The binder in this run covers a mostly helical surface on the antitoxin component of a Bacteroidales toxin-antitoxin system. Helical stretches near the two ends of the target chain form the site, which mixes acidic side chains with nonpolar patches. The binder is a nanobody of 121 residues, numbered sequentially along its chain rather than by an antibody convention.

Target sequence: MANEEILTYLQDVLDAINDVQSCFTDFPDSFDLFERDMMRKCVVERKTEIMGEAINRIRKVEPTLEIPNARAIIDTRNRIIHSYDNVQPAFLWSLVRRHIPQLKKDITRIITDYEELYNREQRITPGN

Starting nanobody: QVQLQESGGGLVQAGGSLRLSCAASRSIGYLKSVNWYRQPPGMQRELVATISRQGSTNYADSVKGRFTISRDRARNTVYLQMNSLKPEDTGVYYCNAVMQFVSTGEEYNYWGQGTQVTVSS

Backbone model:
């Protein structure tokens, strides 16, 4: 079903977001430390690529679905695909600190909407 | 509702291998986790292996290094590759799926009917 396919891709986005955020749970609010952290930079790049791919798949299935804060993620994914050069650390930092949190709100809201439709179709009651 | 169908069980000599399959009626990319349990004769059901939606795996100590859980999202199927089988691995193997809604946090557990694995010495 198209709704289930979209839910799966939305969950892929949310999982990638949570993976990034888990890497920064106790990480200081310091660009200087982030800039020198090759492993965290690689995680952000890889997970942003996954987010962008999943968002592109959602848009192919449901072109009218609006994800307001997706632009920075899609642009970053496209840069990664088309370049040997890494995305600048300052931009990766802005993804972690601003863009990804904004995207998380959108994705969570959209998942909630689709889960409500699923419950209506399946007539599932809580606590089963 | 998630329906699960196990297959691949049978009789095998000690040291042999089997591959179990669990076909899910719902996208395994959306399920929180898919798990394998086993119930040895006369014993309680025990967790054997788990694979999360993100692909993270965990194993019971008794099977580490011998069993591998994996998945194929295109086929909505989770596998348990069982190598170096021992008579102690004998039991009914059950597939379990956990579904969790993001909106409410509520979890639902679904179980297959089980498949028999018998390891002879």

All structures and outcomes here are computed, with effects on binding inferred from scored models of the complex rather than measured.

In the starting model, the nanobody's CDR1 places R26 against target E4 and Y118, S27 against target E4 and T8, and Y30 against target L7 and E115. R53 and Q54 of CDR2 both meet target D15, and framework R73 pairs with target D12. F101, V102 and S103 of CDR3 cover target L14 and the stretch from I111 to Y118. Each round is compared with the parent sequence, the best design up to that point.

## Round 1: R53H and M99F

R53H in CDR2 and M99F in CDR3 are together predicted to diminish binding sharply. In the parent, R53 lies against target Q11 and forms a salt bridge with target D15, while M99 only grazes target Y118. The variant cannot be placed reliably, so its contacts are unknown. Histidine is shorter than arginine and mostly neutral, which could cost the salt bridge, but the added bulk of F99 may also matter. Neither mutation is kept.

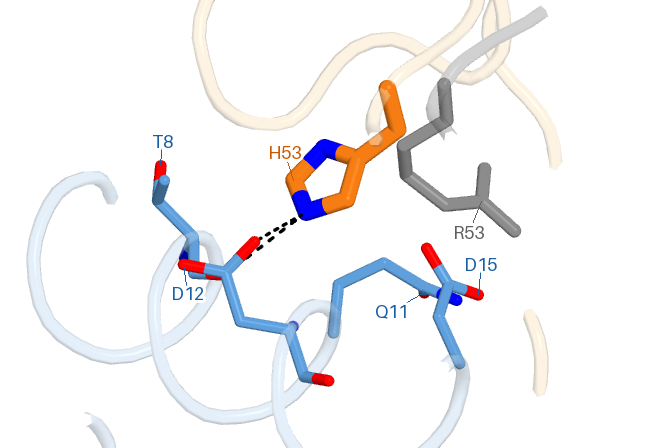
R53H beside target T8, Q11, D12 and D15, with the old side chain in gray, the new one in orange and target residues in blue. Only one of the repeated predictions is pictured each time, with dashes for its possible hydrogen bonds; some don't hold up in repeat predictions, and the text doesn't count them.

## Round 2: S27N and Y30S

With S27N and Y30S, both in CDR1, the design ranks lower. N27 preserves the serine's hydrogen bonds to target E4 and T8 and adds packing against T8. Y30 had rested on target L7 and hydrogen-bonded to target E115, whereas the small S30 merely brushes target T8. Losing the tyrosine's reach across the site is the likelier cause, and the parent stays.

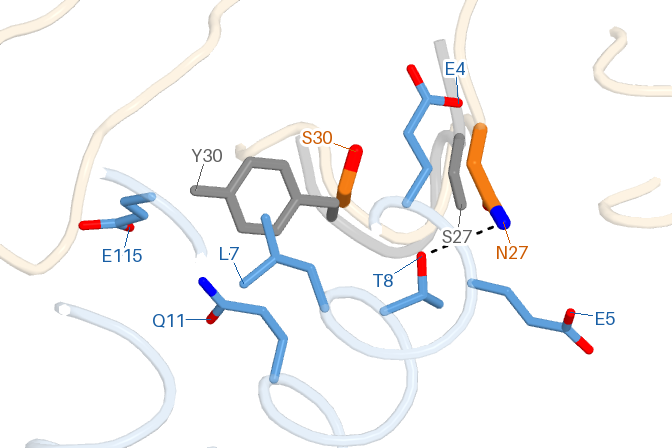
S27N and Y30S with target E4, E5, L7, T8, Q11 and E115.

## Round 3: S27H and R53T

Combining S27H with R53T gives a design that is far inferior by the score. No dependable complex emerges. Threonine has neither the charge nor the length to reproduce R53's salt bridge with target D15, and a histidine ring might crowd the spot where S27 bonds to target E4 and T8. Either could be responsible, and both are dropped.

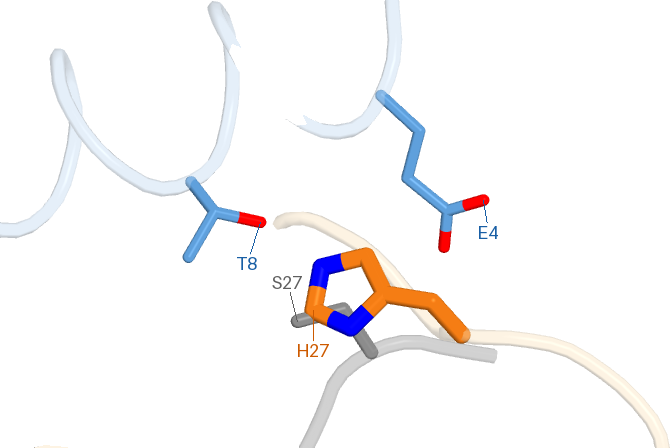
S27H overlaid on the parent's pose, near target E4 and T8.

## Round 4: R26T and S27N

The CDR1 pair R26T and S27N leaves predicted binding essentially unchanged. T26 hydrogen-bonds to target E4, giving up the arginine's salt bridge there and its contact with target Y118. N27 holds on to target T8 but loses E4, and the binder's Q54 no longer bonds to target D19. The contacts do not explain why these losses cost so little. R26 appears replaceable here, and the tolerance of N27 points further toward Y30S as the problem in round 2. The parent is retained.

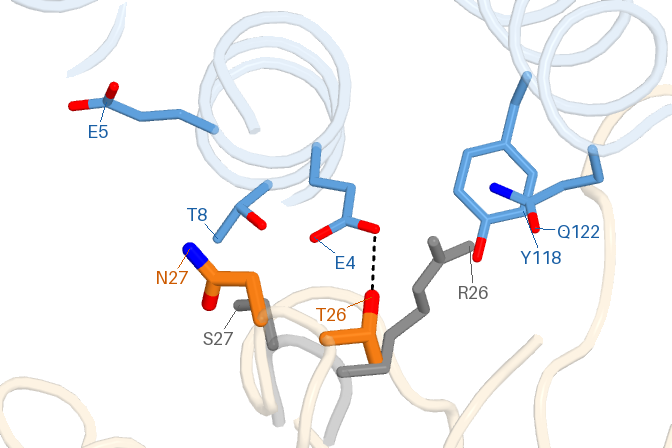
R26T and S27N among target E4, E5, T8, Y118 and Q122.

## Round 5: G29E and Y30L

A nanobody carrying G29E and Y30L in CDR1 is expected to be a much weaker binder. Its position on the target is unresolved. The parent's G29 sits in light contact with target T8, Q11 and D12, so glutamate would bring bulk and negative charge close to an acidic helix. Leucine also lacks the hydroxyl that Y30 offers target E115. Both explanations are plausible, and the pair is discarded.

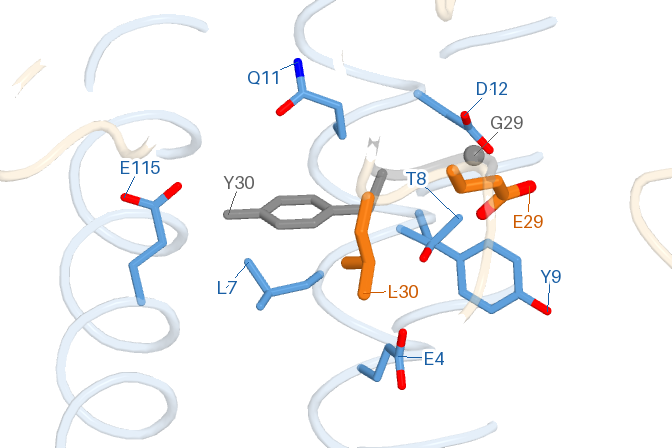
G29E and Y30L superimposed on the parent's pose, with target E4, L7, T8, Y9, Q11, D12 and E115.

## Round 6: Q54R and E106Q

Q54R in CDR2 and E106Q in CDR3 are jointly predicted to boost binding. Q54 had hydrogen-bonded to target D19 and the backbone of target D15. R54 forms salt bridges with both aspartates, although it also comes near the like charge of target K47. Elsewhere, the binder's Y30 gains a backbone hydrogen bond to target T8, and R53 loses its packing against D15.

Binder position 106 has no consistent target contact before or after. The new charge pairing is thus the more direct explanation, though removing a negative charge could also help against an acidic surface. Both mutations enter the parent sequence.

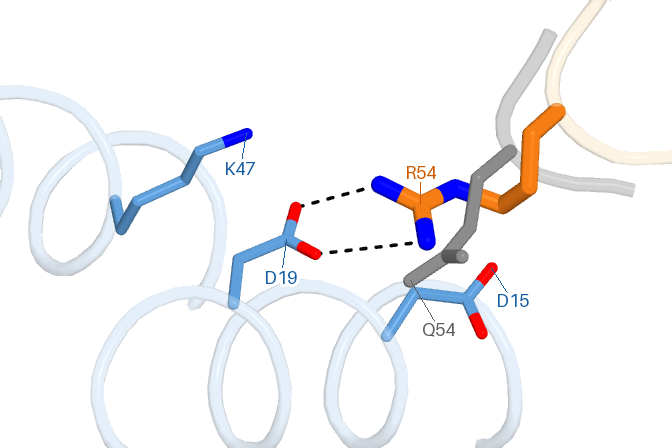
Q54R with target D15, D19 and K47.

## Round 7: Y30I and F101N

Adding Y30I and F101N makes the design rank far lower. I30 touches target E4, L7 and Y118 but loses the hydrogen bonds that Y30 made to target E115 and T8. In CDR3, F101 had covered target E115, Y118 and N119, and N101 reaches only E115. The binder's R53 gains a hydrogen bond to target Q11, evidently too little to compensate. With both aromatic rings removed at once, the loss cannot be apportioned. The parent stands.

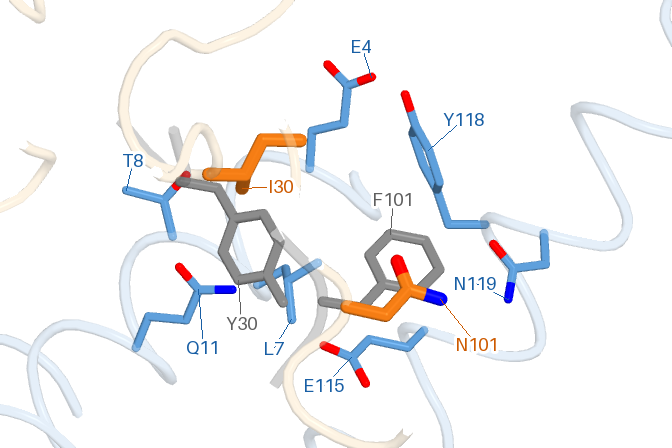
Y30I and F101N with target E4, L7, T8, Q11, E115, Y118 and N119.

## Round 8: F101D and Y108I

The variant with F101D and Y108I, both in CDR3, is superior by the score. Neither new residue keeps a stable contact with the target, so F101's packing and Y108's light touch on target N119 disappear. The nanobody shifts, and its R26 gains a salt bridge with target E115 and packing against target Y118. Meanwhile, S27 loses its packing against target E4, Y30 its backbone bond to target T8, and R54 its salt bridge with target D15.

The gain may come from the new pose, but the contacts do not show which mutation produces it. F101 is evidently dispensable in this combination, which casts more suspicion on Y30I in round 7. This variant becomes the parent sequence.

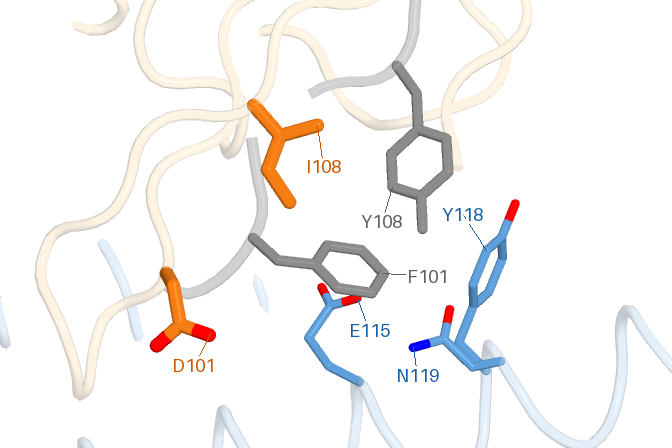
F101D and Y108I with target E115, Y118 and N119.

## Round 9: Y30I and S56I

Y30I, paired with S56I in CDR2, is predicted to diminish binding. In the current parent, Y30 lies across target L7, Q11, I111 and E115 and hydrogen-bonds to E115. The shorter isoleucine retains only L7, and the binder's R26 loses its packing against target E4. Position 56 stays clear of the target as either residue, so the missing tyrosine is the probable cause. Neither change carries forward.

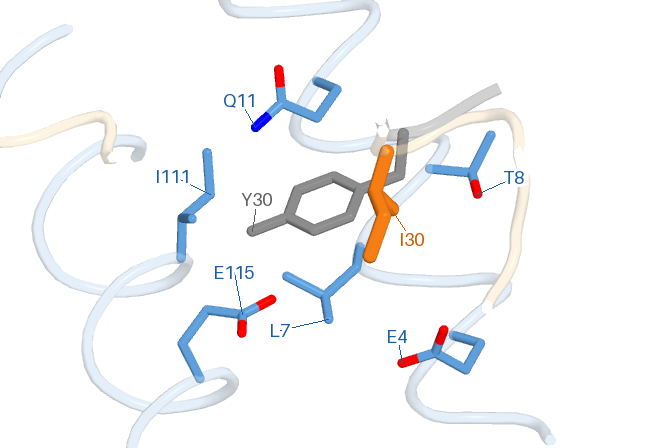
Y30I with target E4, L7, T8, Q11, I111 and E115.

## Round 10: Y30F and V102L

Together, Y30F and V102L rank far below the parent. The prediction does not settle on a trustworthy pose, although both changes are chemically modest. Phenylalanine keeps the ring but lacks the hydroxyl for target E115. Leucine may overfill the patch of target L14, T108 and I111 that V102 occupies. These effects cannot be separated, and the parent remains.

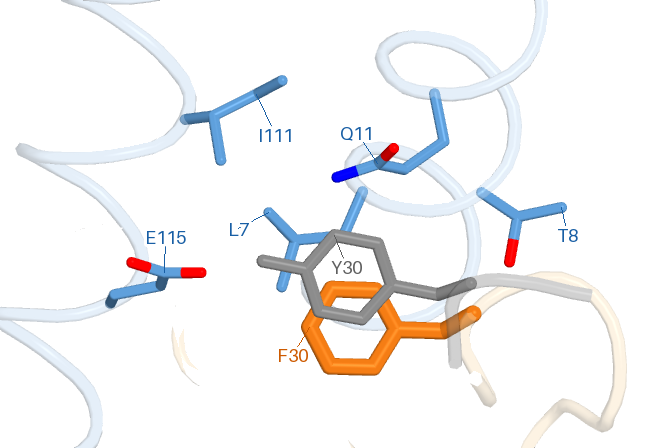
Y30F with target L7, T8, Q11, I111 and E115.

## Round 11: R26K and R53N

R26K with R53N is expected to make a far weaker binder. The binding arrangement is uncertain. Lysine preserves the charge that R26 presents to target E4 and E115, whereas asparagine cannot form R53's salt bridge with target D15. Since round 4 tolerated a change at position 26, R53N is the stronger suspect, though that round preceded the shift in pose. Both are set aside.

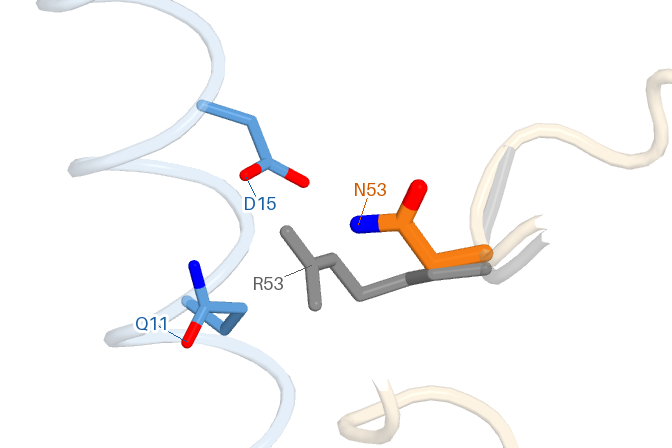
R53N laid over the parent's pose, beside target Q11 and D15.

## Round 12: R26M and Y30M

Introducing R26M and Y30M produces a variant that is markedly inferior by the score. It yields no reliable model of the interface. Methionine can pack against nonpolar surfaces, but it cannot replace R26's salt bridges to target E4 and E115 or Y30's hydroxyl bond to E115. Stripping these polar partners from the glutamates may account for the drop. The parent is unchanged.

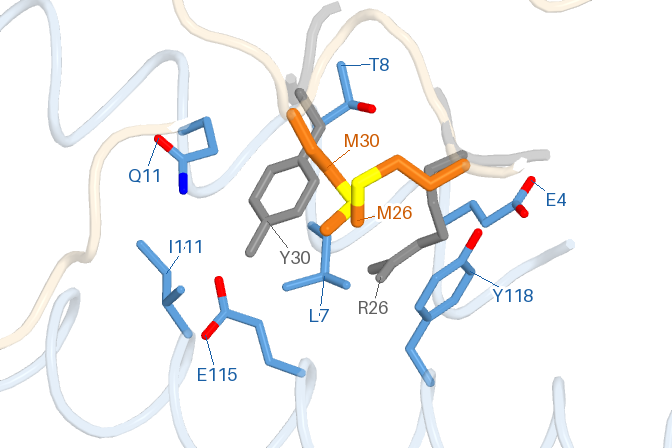
R26M and Y30M with target E4, L7, T8, Q11, I111, E115 and Y118.

## Round 13: S27T and G29D

S27T and G29D are predicted to diminish binding greatly. The new contacts cannot be read with confidence. Threonine retains a hydroxyl that could bond to target T8 as S27 does, though it adds a branch. Aspartate replaces a glycine that skims the same T8, and might crowd the helix or strain the loop. The pair is not adopted.

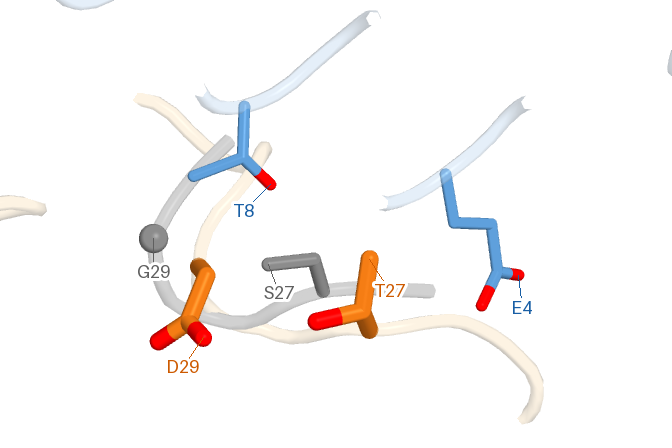
S27T and G29D beside target E4 and T8.

## Round 14: G29I and V102P

The design bearing G29I and V102P ranks much lower. No convincing placement is found. Isoleucine is uncharged, so any harm at position 29 would more likely reflect size or backbone shape. Proline restricts the CDR3 backbone and could disturb the fit that V102 has against target L14, T108 and I111. The parent carries on.

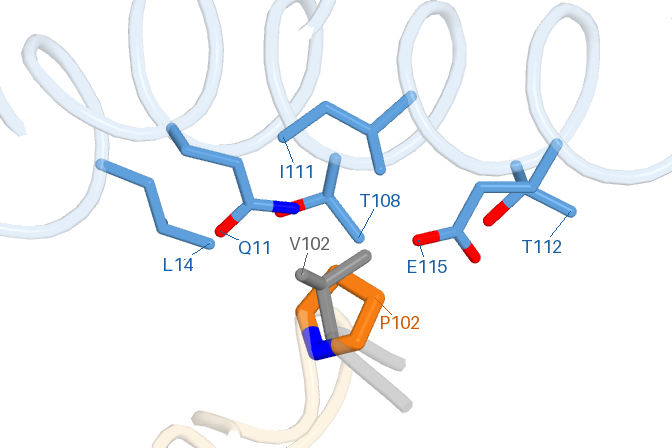
V102P with target Q11, L14, T108, I111, T112 and E115.

## Round 15: G29R and R53G

With G29R and R53G, the nanobody is expected to be a considerably weaker binder. Its pose is again undetermined. G53 has no side chain to offer target Q11 or D15, and an arginine at position 29, close to target T8, does not compensate. Acidic, nonpolar and basic replacements of G29 all accompany large losses, which suggests a need for glycine's small size or flexibility, although each comes with another mutation. Neither change is kept.

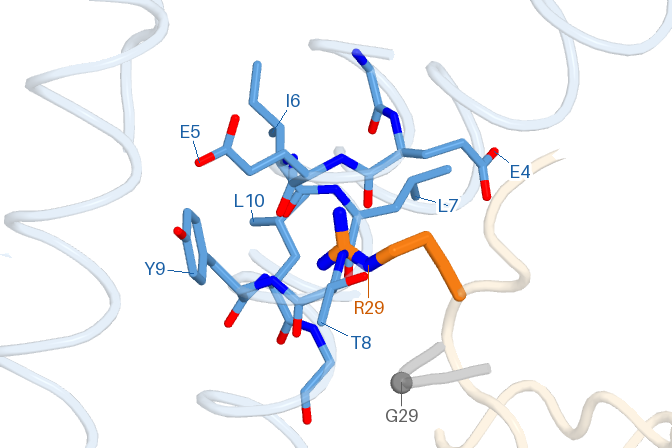
G29R overlaid on the parent's pose, alongside target residues N3 through Q11.

## The resulting design

The best design is the one from round 8, carrying Q54R, F101D, E106Q and Y108I. It ranks far higher than the starting nanobody, and its interface is predicted with confidence.

Final sequence: QVQLQESGGGLVQAGGSLRLSCAASRSIGYLKSVNWYRQPPGMQRELVATISRRGSTNYADSVKGRFTISRDRARNTVYLQMNSLKPEDTGVYYCNAVMQDVSTGQEINYWGQGTQVTVSS

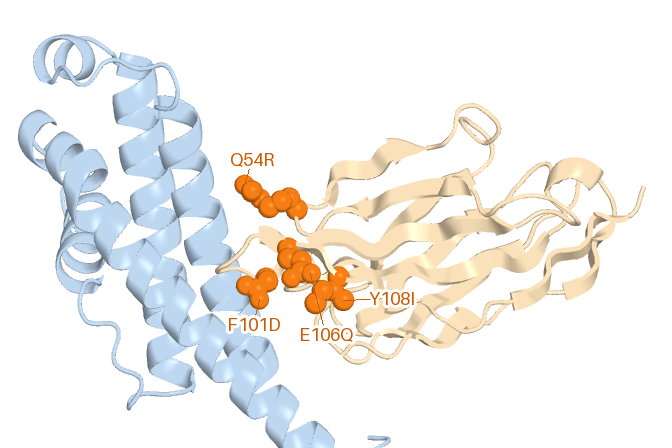
The whole final complex, with the target in pale blue, the binder in pale orange and the side chains that differ from the start as orange spheres.

## What this target wants

The predictions favor long, positively charged binder side chains facing the target's acids. R53 pairs with target D15, and every variant replacing it ranks far lower. R54 pairs with target D19 despite the nearby target K47. R26 bridges target E4 and E115 in the final pose, though it appears replaceable in the starting one.

They also favor tyrosine at binder position 30, with its ring across target L7, Q11 and I111 and its hydroxyl available to E115. Position 102 suits a compact nonpolar residue, valine, against target L14, T108 and I111. Position 27 suits a small hydrogen-bonding residue near target E4 and T8, with serine retained and asparagine tolerated in one pairing. An aromatic ring at position 101 is not required.

The models argue against adding a side chain at G29, shortening or neutralizing R53, replacing Y30, or putting leucine or proline at position 102. Because every round changes two residues, these preferences are inferences from recurring patterns and modelled contacts.